Q: How can a nanobody grip a largely helical site where greasy side chains lie among polar and charged ones? The target is a DNA-binding MarR family transcriptional regulator from the Terrabacteria group.

Target sequence: MTTSKRRRIPTRRELDIWRGHIETYDILRNRVETRLHRDSQLSTGDYRVLLALSEAEDHTLRSSTLAAHIEWERSRLSGHLGRMEKRGLVRREPCAEDARGSQVVLTEEGARAFHASTVPHLQAIKEIFVDAFTDEQLDVLGEATTALRAHLGLPPVVPGGKSPRPENRTSEA

Starting nanobody: QLQLVESGGGLVQAGGSMRLSCAASRNVINRLVGWHRQAPGKQRELVAKIILDITDYADSVKGRFTISRDNTKNTVYLQMNSLKVEDTAVYYCAAFAPIDPIAYWGQGTQVTVSS

The predicted pose of the binder on its target:
Amino acid sequence: MTTSKRRRIPTRRELDIWRGHIETYDILRNRVETRLHRDSQLSTGDYRVLLALSEAEDHTLRSSTLAAHIEWERSRLSGHLGRMEKRGLVRREPCAEDARGSQVVLTEEGARAFHASTVPHLQAIKEIFVDAFTDEQLDVLGEATTALRAHLGLPPVVPGGKSPRPENRTSEA
Amino acid sequence: QLQLVESGGGLVQAGGSMRLSCAASRNVINRLVGWHRQAPGKQRELVAKIILDITDYADSVKGRFTISRDNTKNTVYLQMNSLKVEDTAVYYCAAFAPIDPIAYWGQGTQVTVSS
């Protein structure tokens, strides 16, 4: 039985593990983002928008719905969409039912670019992250991640078969 | 928001076949879609996965199970042949994208293989 619950601060070993985890995660994220840009000429922001639109009915979402879906402020999304529009990936249109509202439509070029990015993106994740580990190390990492998520009150990555109840908003929990 | 509904489970004799369906409420062609199973007292395990035209299988089901999709119906299938009692489990479909913090899971369908 450990007495770690009674200590007020982490040990040096615990801090070294924490530091390694945080610093390495930042590096991993940046390297995957760089590969996405190199391989597909997309930013992670582009990818988030394109994924949401590709899954939407008629490949169209109101800009407010899109902002909420990807958890961005509307002003940030508006600027980003302008850049994507200049590249031909999306277009913005007035809403038929609300002239003051706008909707975002995935273009044919946006759909082709996003479709072409899917496998290279997964390959980058495998090469940069997965290939660093043995199967046993991946299992241990999965167990550690599960424990941390439970401690933080987050839903498990691989649940027992149900969506988490506390935030049961379908659009977009 | 994205909803997944599994169907097609039930009781089958060992050596038999069964086809599971995972109907998605929206297009999931750009997500990694997988079938997982959880036997009583065991951890949930991946059985098969598909993204675009690429498929992969757990060693325990290779040659017996086939994953496929029909994008016109937003549906992913798991064809299970030569079923064994050890295949008894609740089967779940799931859809993942690496950058999306939300993974979507169905409610599951029971498969029971009797000897």
């Amino acid at each position: 039985m450990t007495t770690s619950k009674r200590r007020r601060i982490p040990t040096r070993r615990e801090l070294d593990i924490w530091r390694g985890h945080i610093e390495t995660y930042d590096i991993l994220r940046n390297r995957v983002e760089t590969r996405l840009h190199r391989d597909s000429q997309l930013s992670t922001g582009d990818y988030r928008v394109l994924l949401a639109l590709s899954e939407a009915e008629d490949h169209t979402l109101r800009s407010s719905t899109l902002a909420a879906h990807i958890e961005w402020e509307r002003s940030r999304l508006s600027g980003h969409l302008g850049r994507m529009e200049k590249r031909g990936l999306v277009r913005r249109e007035p809403c038929a039912e609300d002239a003051r509202g706008s909707q975002v439509v995935l273009t044919e070029e946006g759909a082709r670019a996003f479709h072409a990015s899917t496998v290279p993106h997964l390959q980058a994740i495998k090469e940069i992250f997965v290939d660093a580990f043995t199967d046993e190390q991946l299992d241990v990492l999965g167990e550690a991640t599960t424990a941390l998520r439970a401690h933080l009150g987050l839903p498990p990555v691989v649940p027992g078969g149900k969506s988490p109840r506390p935030e049961n908003r379908t659009s977009e929990a | 928001q994205l909803q997944l509904v599994e169907s097609g489970g039930g009781l089958v004799q060992a050596g038999g076949s069964m086809r599971l369906s995972c109907a998605a409420s929206r297009n999931v062609i750009n997500r990694l879609v997988g079938w997982h199973r959880q036997a009583p007292g065991k951890q949930r395990e991946l059985v098969a996965k598909i993204i675009l035209d690429i498929t992969d299988y757990a060693d325990s089901v290779k040659g017996r199970f086939t994953i496929s999709r029909d994008n016109t119906k937003n549906t992913v299938y798991l064809q299970m042949n030569s079923l064994k009692v050890e295949d008894t489990a609740v089967y779940y479909c799931a859809a993942f994208a690496p950058i999306d913090p939300i993974a979507y899971w169905g409610q599951g369908t029971q498969v029971t293989v009797s000897s």

A: It has to cover the nonpolar surface while giving any buried polar groups a partner. Every structure and outcome here is computed, and none is measured. Each mutant is made from the best design so far, the baseline, and compared with it. Numbering is sequential along each chain, with no antibody scheme.

Q: The binder's R31, in CDR1, rests against the target's E55 and forms a salt bridge with it. Would R31Y change binding?

A: Yes, it is predicted to be far weaker. The mutant has no reliable pose, so its contacts are unknown. Tyrosine carries no positive charge, and losing the salt bridge is a likely cause.

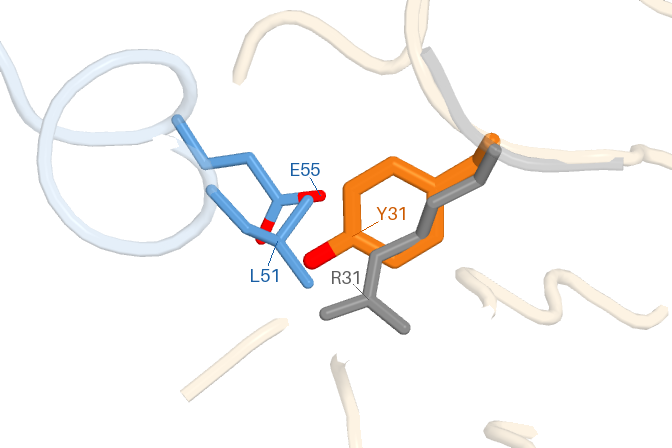
R31Y is overlaid on the baseline pose near target L51 and E55, with the old side chain gray, the new one orange and target residues blue. Each close-up shows one of several predicted models, with close polar atoms joined by dashes; the description keeps to bonds found in a majority of the models.

Q: P98 in the binder's CDR3 lies against target H121, L122 and I125. With P98Y, would the binder hold on more firmly?

A: No, far less firmly in the prediction, and no dependable arrangement emerges. Proline is compact and restricts the backbone, so tyrosine may both crowd the patch and loosen the loop.

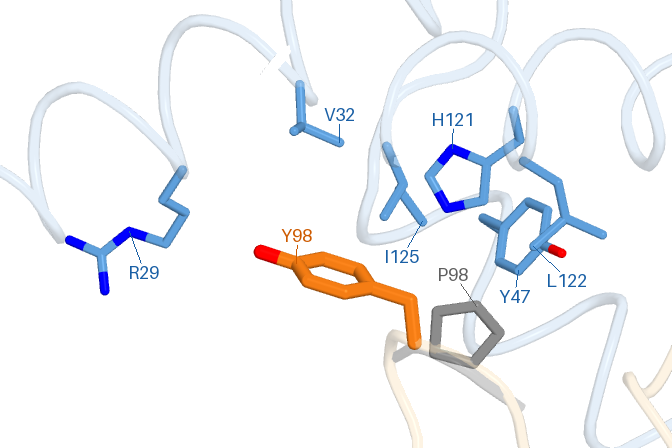
P98Y is shown with target residues including Y47, H121, L122 and I125.

Q: The binder's I51, in CDR2, touches target T118 and L122. How does I51Y alter the interaction?

A: The computed interaction is greatly diminished, and the binder cannot be placed with confidence. A broad ring may not fit where the branched isoleucine meets the helix.

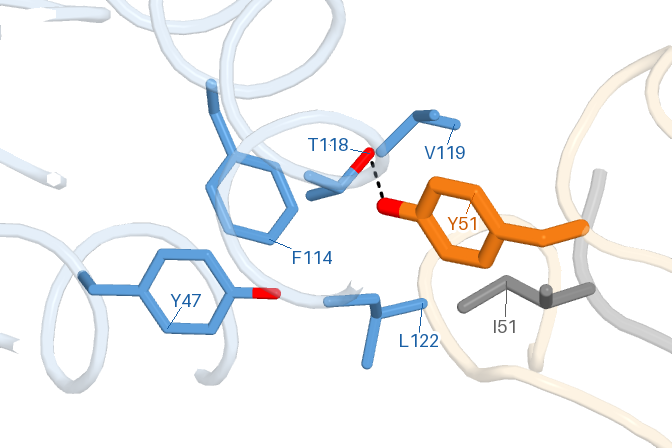
I51Y is shown with target Y47, F114, T118, V119 and L122.

Q: Would R31L, replacing the arginine paired with target E55, leave the binder binding any differently?

A: Yes, far more weakly according to the prediction, with no trustworthy contacts to inspect. Leucine offers hydrocarbon surface, but that probably cannot replace arginine's reach and charge.

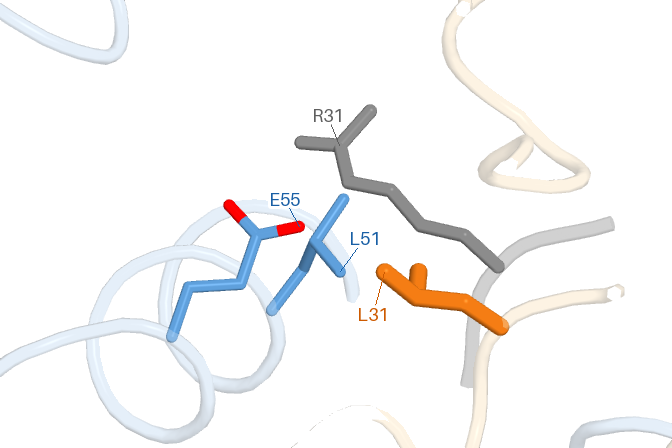
R31L appears beside target L51 and E55.

Q: L52 in the binder's CDR2 covers target H115, T118 and V119. Would L52F give a firmer hold?

A: Yes, the predicted hold is firmer, and this mutant becomes the baseline. F52 covers the same residues, while the pose shifts and binder I99 gains contact with target H121. The flat ring may fit the helix better, though the adjustment elsewhere could also contribute.

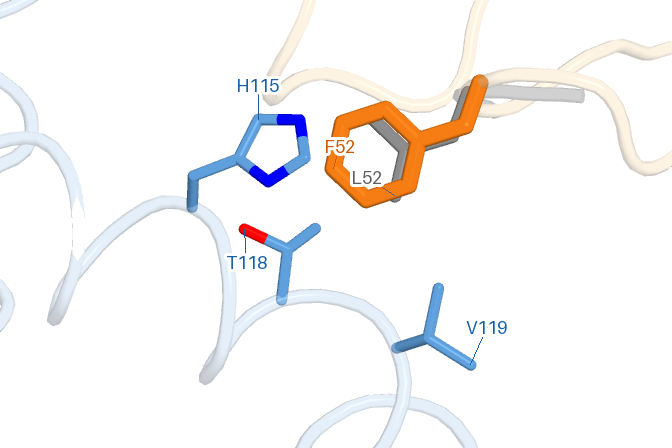
L52F is shown with target H115, T118 and V119.

Q: Next door, binder I51 meets target T118 and L122. What does I51F do to the interaction?

A: The modelled interaction is greatly diminished, leaving the pose uncertain. Phenylalanine lacks tyrosine's hydroxyl yet also fares badly, which points to the ring's bulk or shape as the problem.

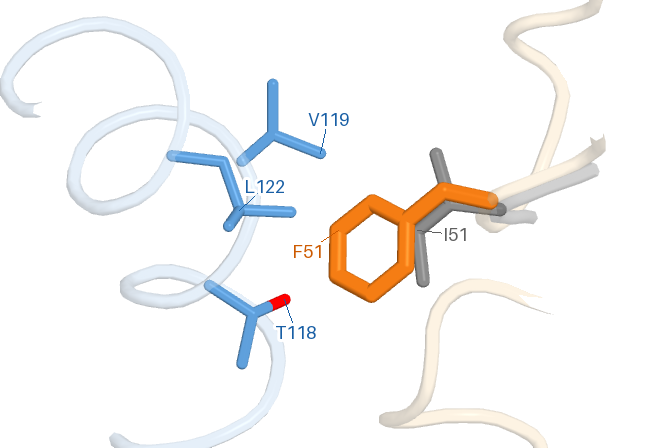
I51F appears with target T118, V119 and L122.

Q: The binder's I102, in CDR3, only grazes target R169. Would I102R make any difference to binding?

A: Yes, predicted binding is stronger, so I102R joins L52F in the baseline. The pose shifts, and R102 hydrogen bonds with target H69, including its backbone. Arginine's long side chain probably brings hydrogen bond donors to a partner that isoleucine cannot use.

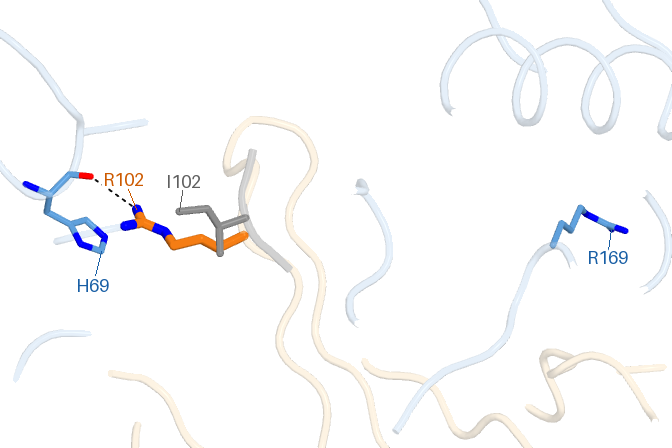
I102R is shown with target H69 and R169.

Q: On this baseline, would the binder hold more firmly with R31L, which removes the salt bridge to target E55?

A: No, it is expected to hold far less firmly, and no convincing pose appears. The gains at binder positions 52 and 102 apparently do not compensate for losing this arginine.

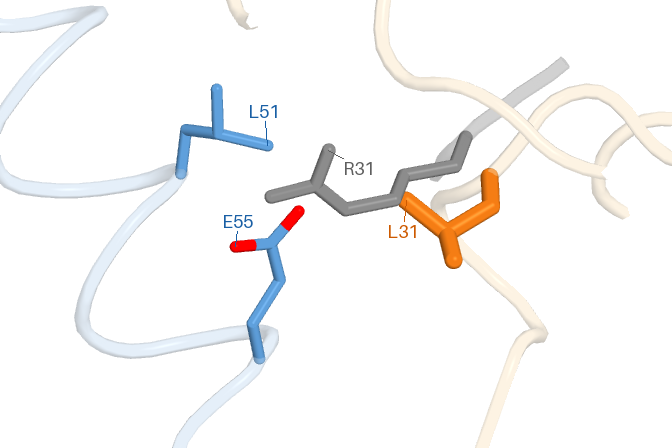
R31L is drawn near target L51 and E55.

Q: Binder F52 lies over target H115, T118 and V119. How does F52I affect the interaction?

A: The predicted interaction is diminished, so F52 stays. I52 touches the same residues, but in a shifted pose where binder P98 and I99 both lose target H121. Binder I29, R44 and A103 gain contacts with target H115, P166 and P159, respectively. The smaller, branched side chain may seat the binder less well despite those additions.

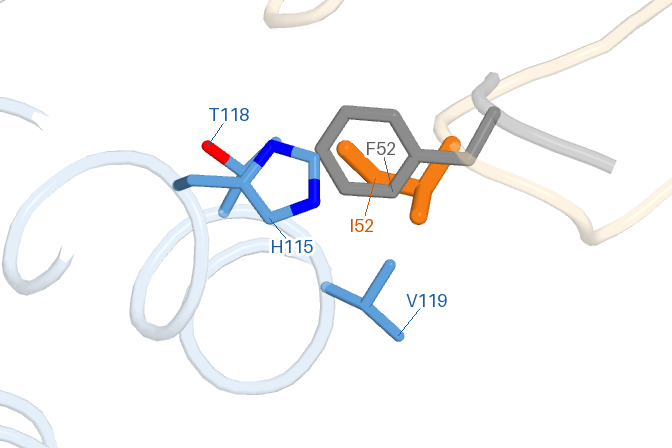
F52I appears with target H115, T118 and V119.

Q: N30 in the binder's CDR1 leans on target F114 and hydrogen bonds to T118. Would N30S tighten the hold?

A: No, the computed hold is far looser, with no reliable placement of the binder. Serine can also hydrogen bond, but it may be too short to reach target T118 while covering F114.

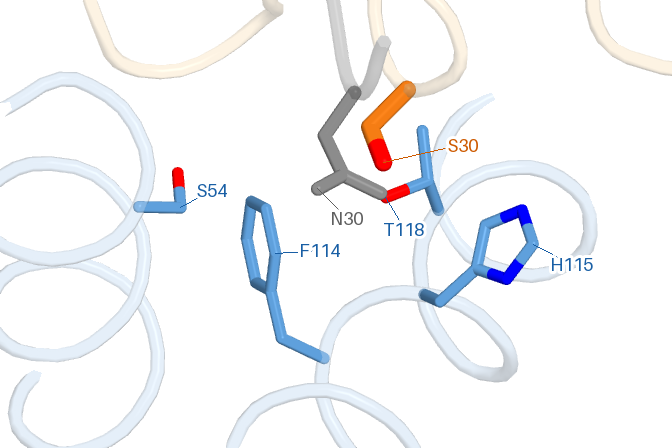
N30S is shown with target S54, F114, H115 and T118.

Q: F52Y adds a hydroxyl to the binder's ring over target H115, T118 and V119. Would binding differ?

A: Yes, it is predicted to be weaker, and F52 is kept. Y52 retains those neighbors, but the pose moves. Binder R31 gains contact with target L51, and binder N30 loses its hydrogen bond to target T118. Accommodating the hydroxyl may cost that bond.

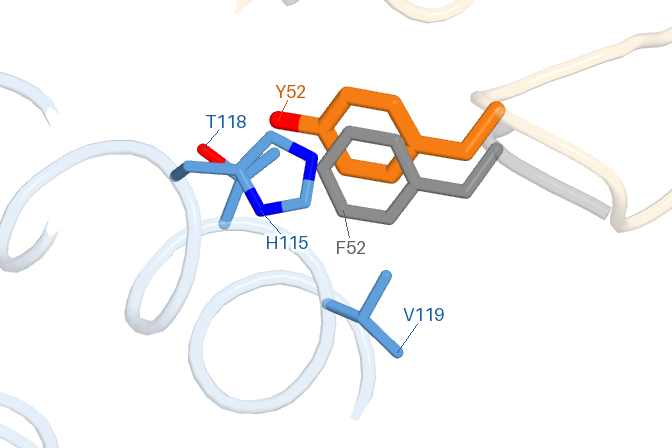
F52Y is drawn with target H115, T118 and V119.

Q: The binder's I99, in CDR3, now touches target T44, Y47, R48 and H121. With I99L, would the grip be firmer?

A: Yes, the modelled grip is firmer, and I99L enters the baseline. The pose adjusts, and L99 keeps target T44, Y47 and H121 while giving up R48. The contacts alone do not explain the gain. Leucine is the same size but branches farther from the backbone, which may fit more comfortably.

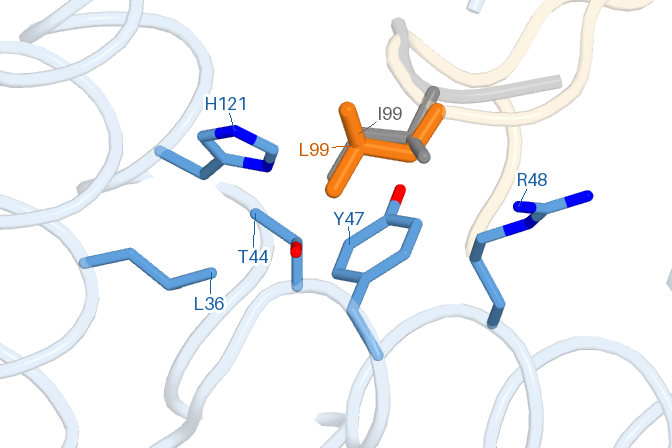
I99L is shown with target L36, T44, Y47, R48 and H121.

Q: F96 in the binder's CDR3 has no consistent contact with the target. How does F96L alter the interaction?

A: It leaves the predicted interaction essentially unaltered, so the baseline keeps F96. L96 finds no regular partner either, which may explain the tolerance, although the pose shifts and binder R26 stops resting against target E55.

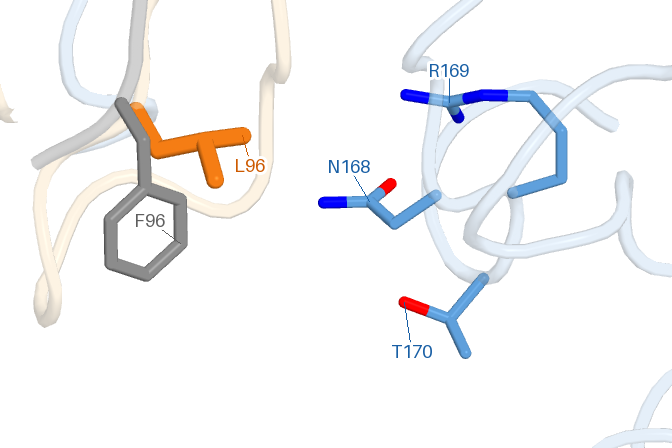
F96L appears with target N168, R169 and T170.

Q: R31K keeps a positive charge at the binder position paired with target E55. Would it bind any differently from the baseline?

A: Yes, far more weakly in the prediction, and its pose is unresolved. Charge alone therefore seems insufficient. Arginine's longer reach and flat guanidinium group may engage the glutamate in a way that lysine's amine cannot.

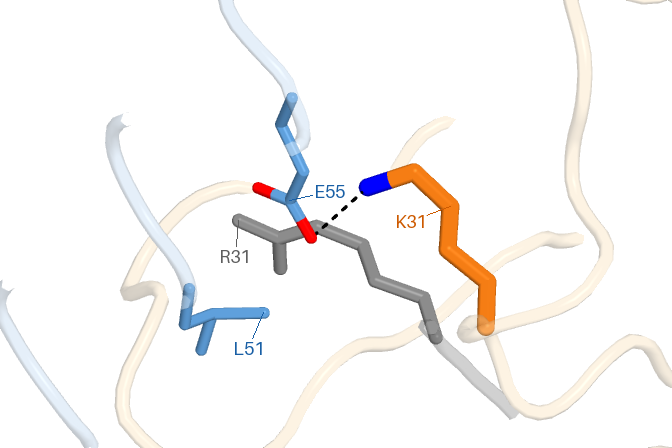
R31K is shown beside target L51 and E55.

Q: With L99 now present, would the binder hold more firmly if R31L replaced the partner of target E55?

A: No, the predicted hold is again far less firm, without a credible pose. Leucine fares badly on each baseline tried, suggesting a persistent need for the arginine's salt bridge.

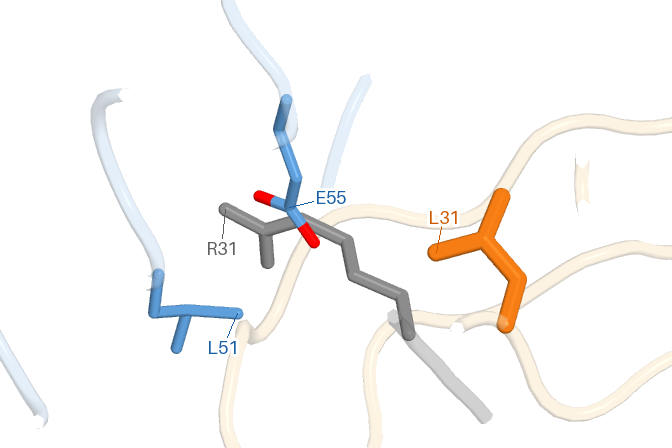
R31L appears with target L51 and E55.

Q: Which design comes out best overall?

A: The one carrying L52F, I99L and I102R. It is predicted to bind far better than the start, and its interface is modelled with confidence.

Its sequence: QLQLVESGGGLVQAGGSMRLSCAASRNVINRLVGWHRQAPGKQRELVAKIIFDITDYADSVKGRFTISRDNTKNTVYLQMNSLKVEDTAVYYCAAFAPLDPRAYWGQGTQVTVSS

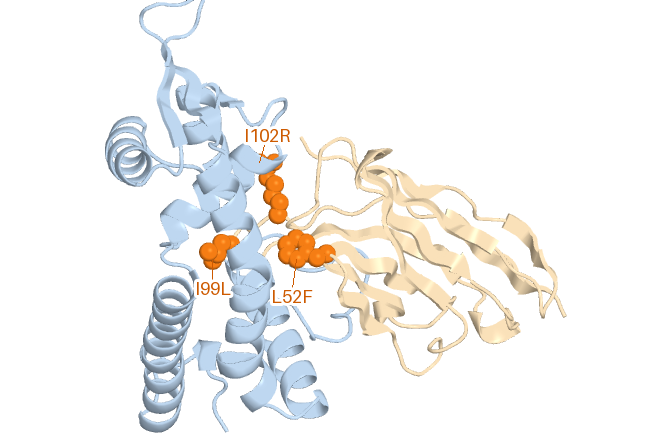
The whole final complex shows the target in pale blue and the binder in pale orange, with the side chains changed by L52F, I99L and I102R as orange spheres.

Q: What does this target want from a binder?

A: The predictions favor precise polar contacts alongside closely fitted nonpolar ones. In CDR1, that means R31 paired with target E55, and N30 against target F114 and T118. In CDR2, they favor aliphatic I51 and aromatic F52 along the target helix from H115 to L122. In CDR3, they favor compact P98 against target H121, L122 and I125, and L99 against target T44, Y47 and H121.

Arginine is also preferred to isoleucine at binder position 102, although its hydrogen bonds to target H69 are not among the final design's contacts. The binder's framework R44 and W105 meet the target loop around P159, but no mutant tests them.

The predictions argue against replacing binder R31, even with lysine, shortening N30 to serine, or putting an aromatic ring at 51 or tyrosine at 98. At 52, they favor phenylalanine's plain ring over leucine, isoleucine and tyrosine.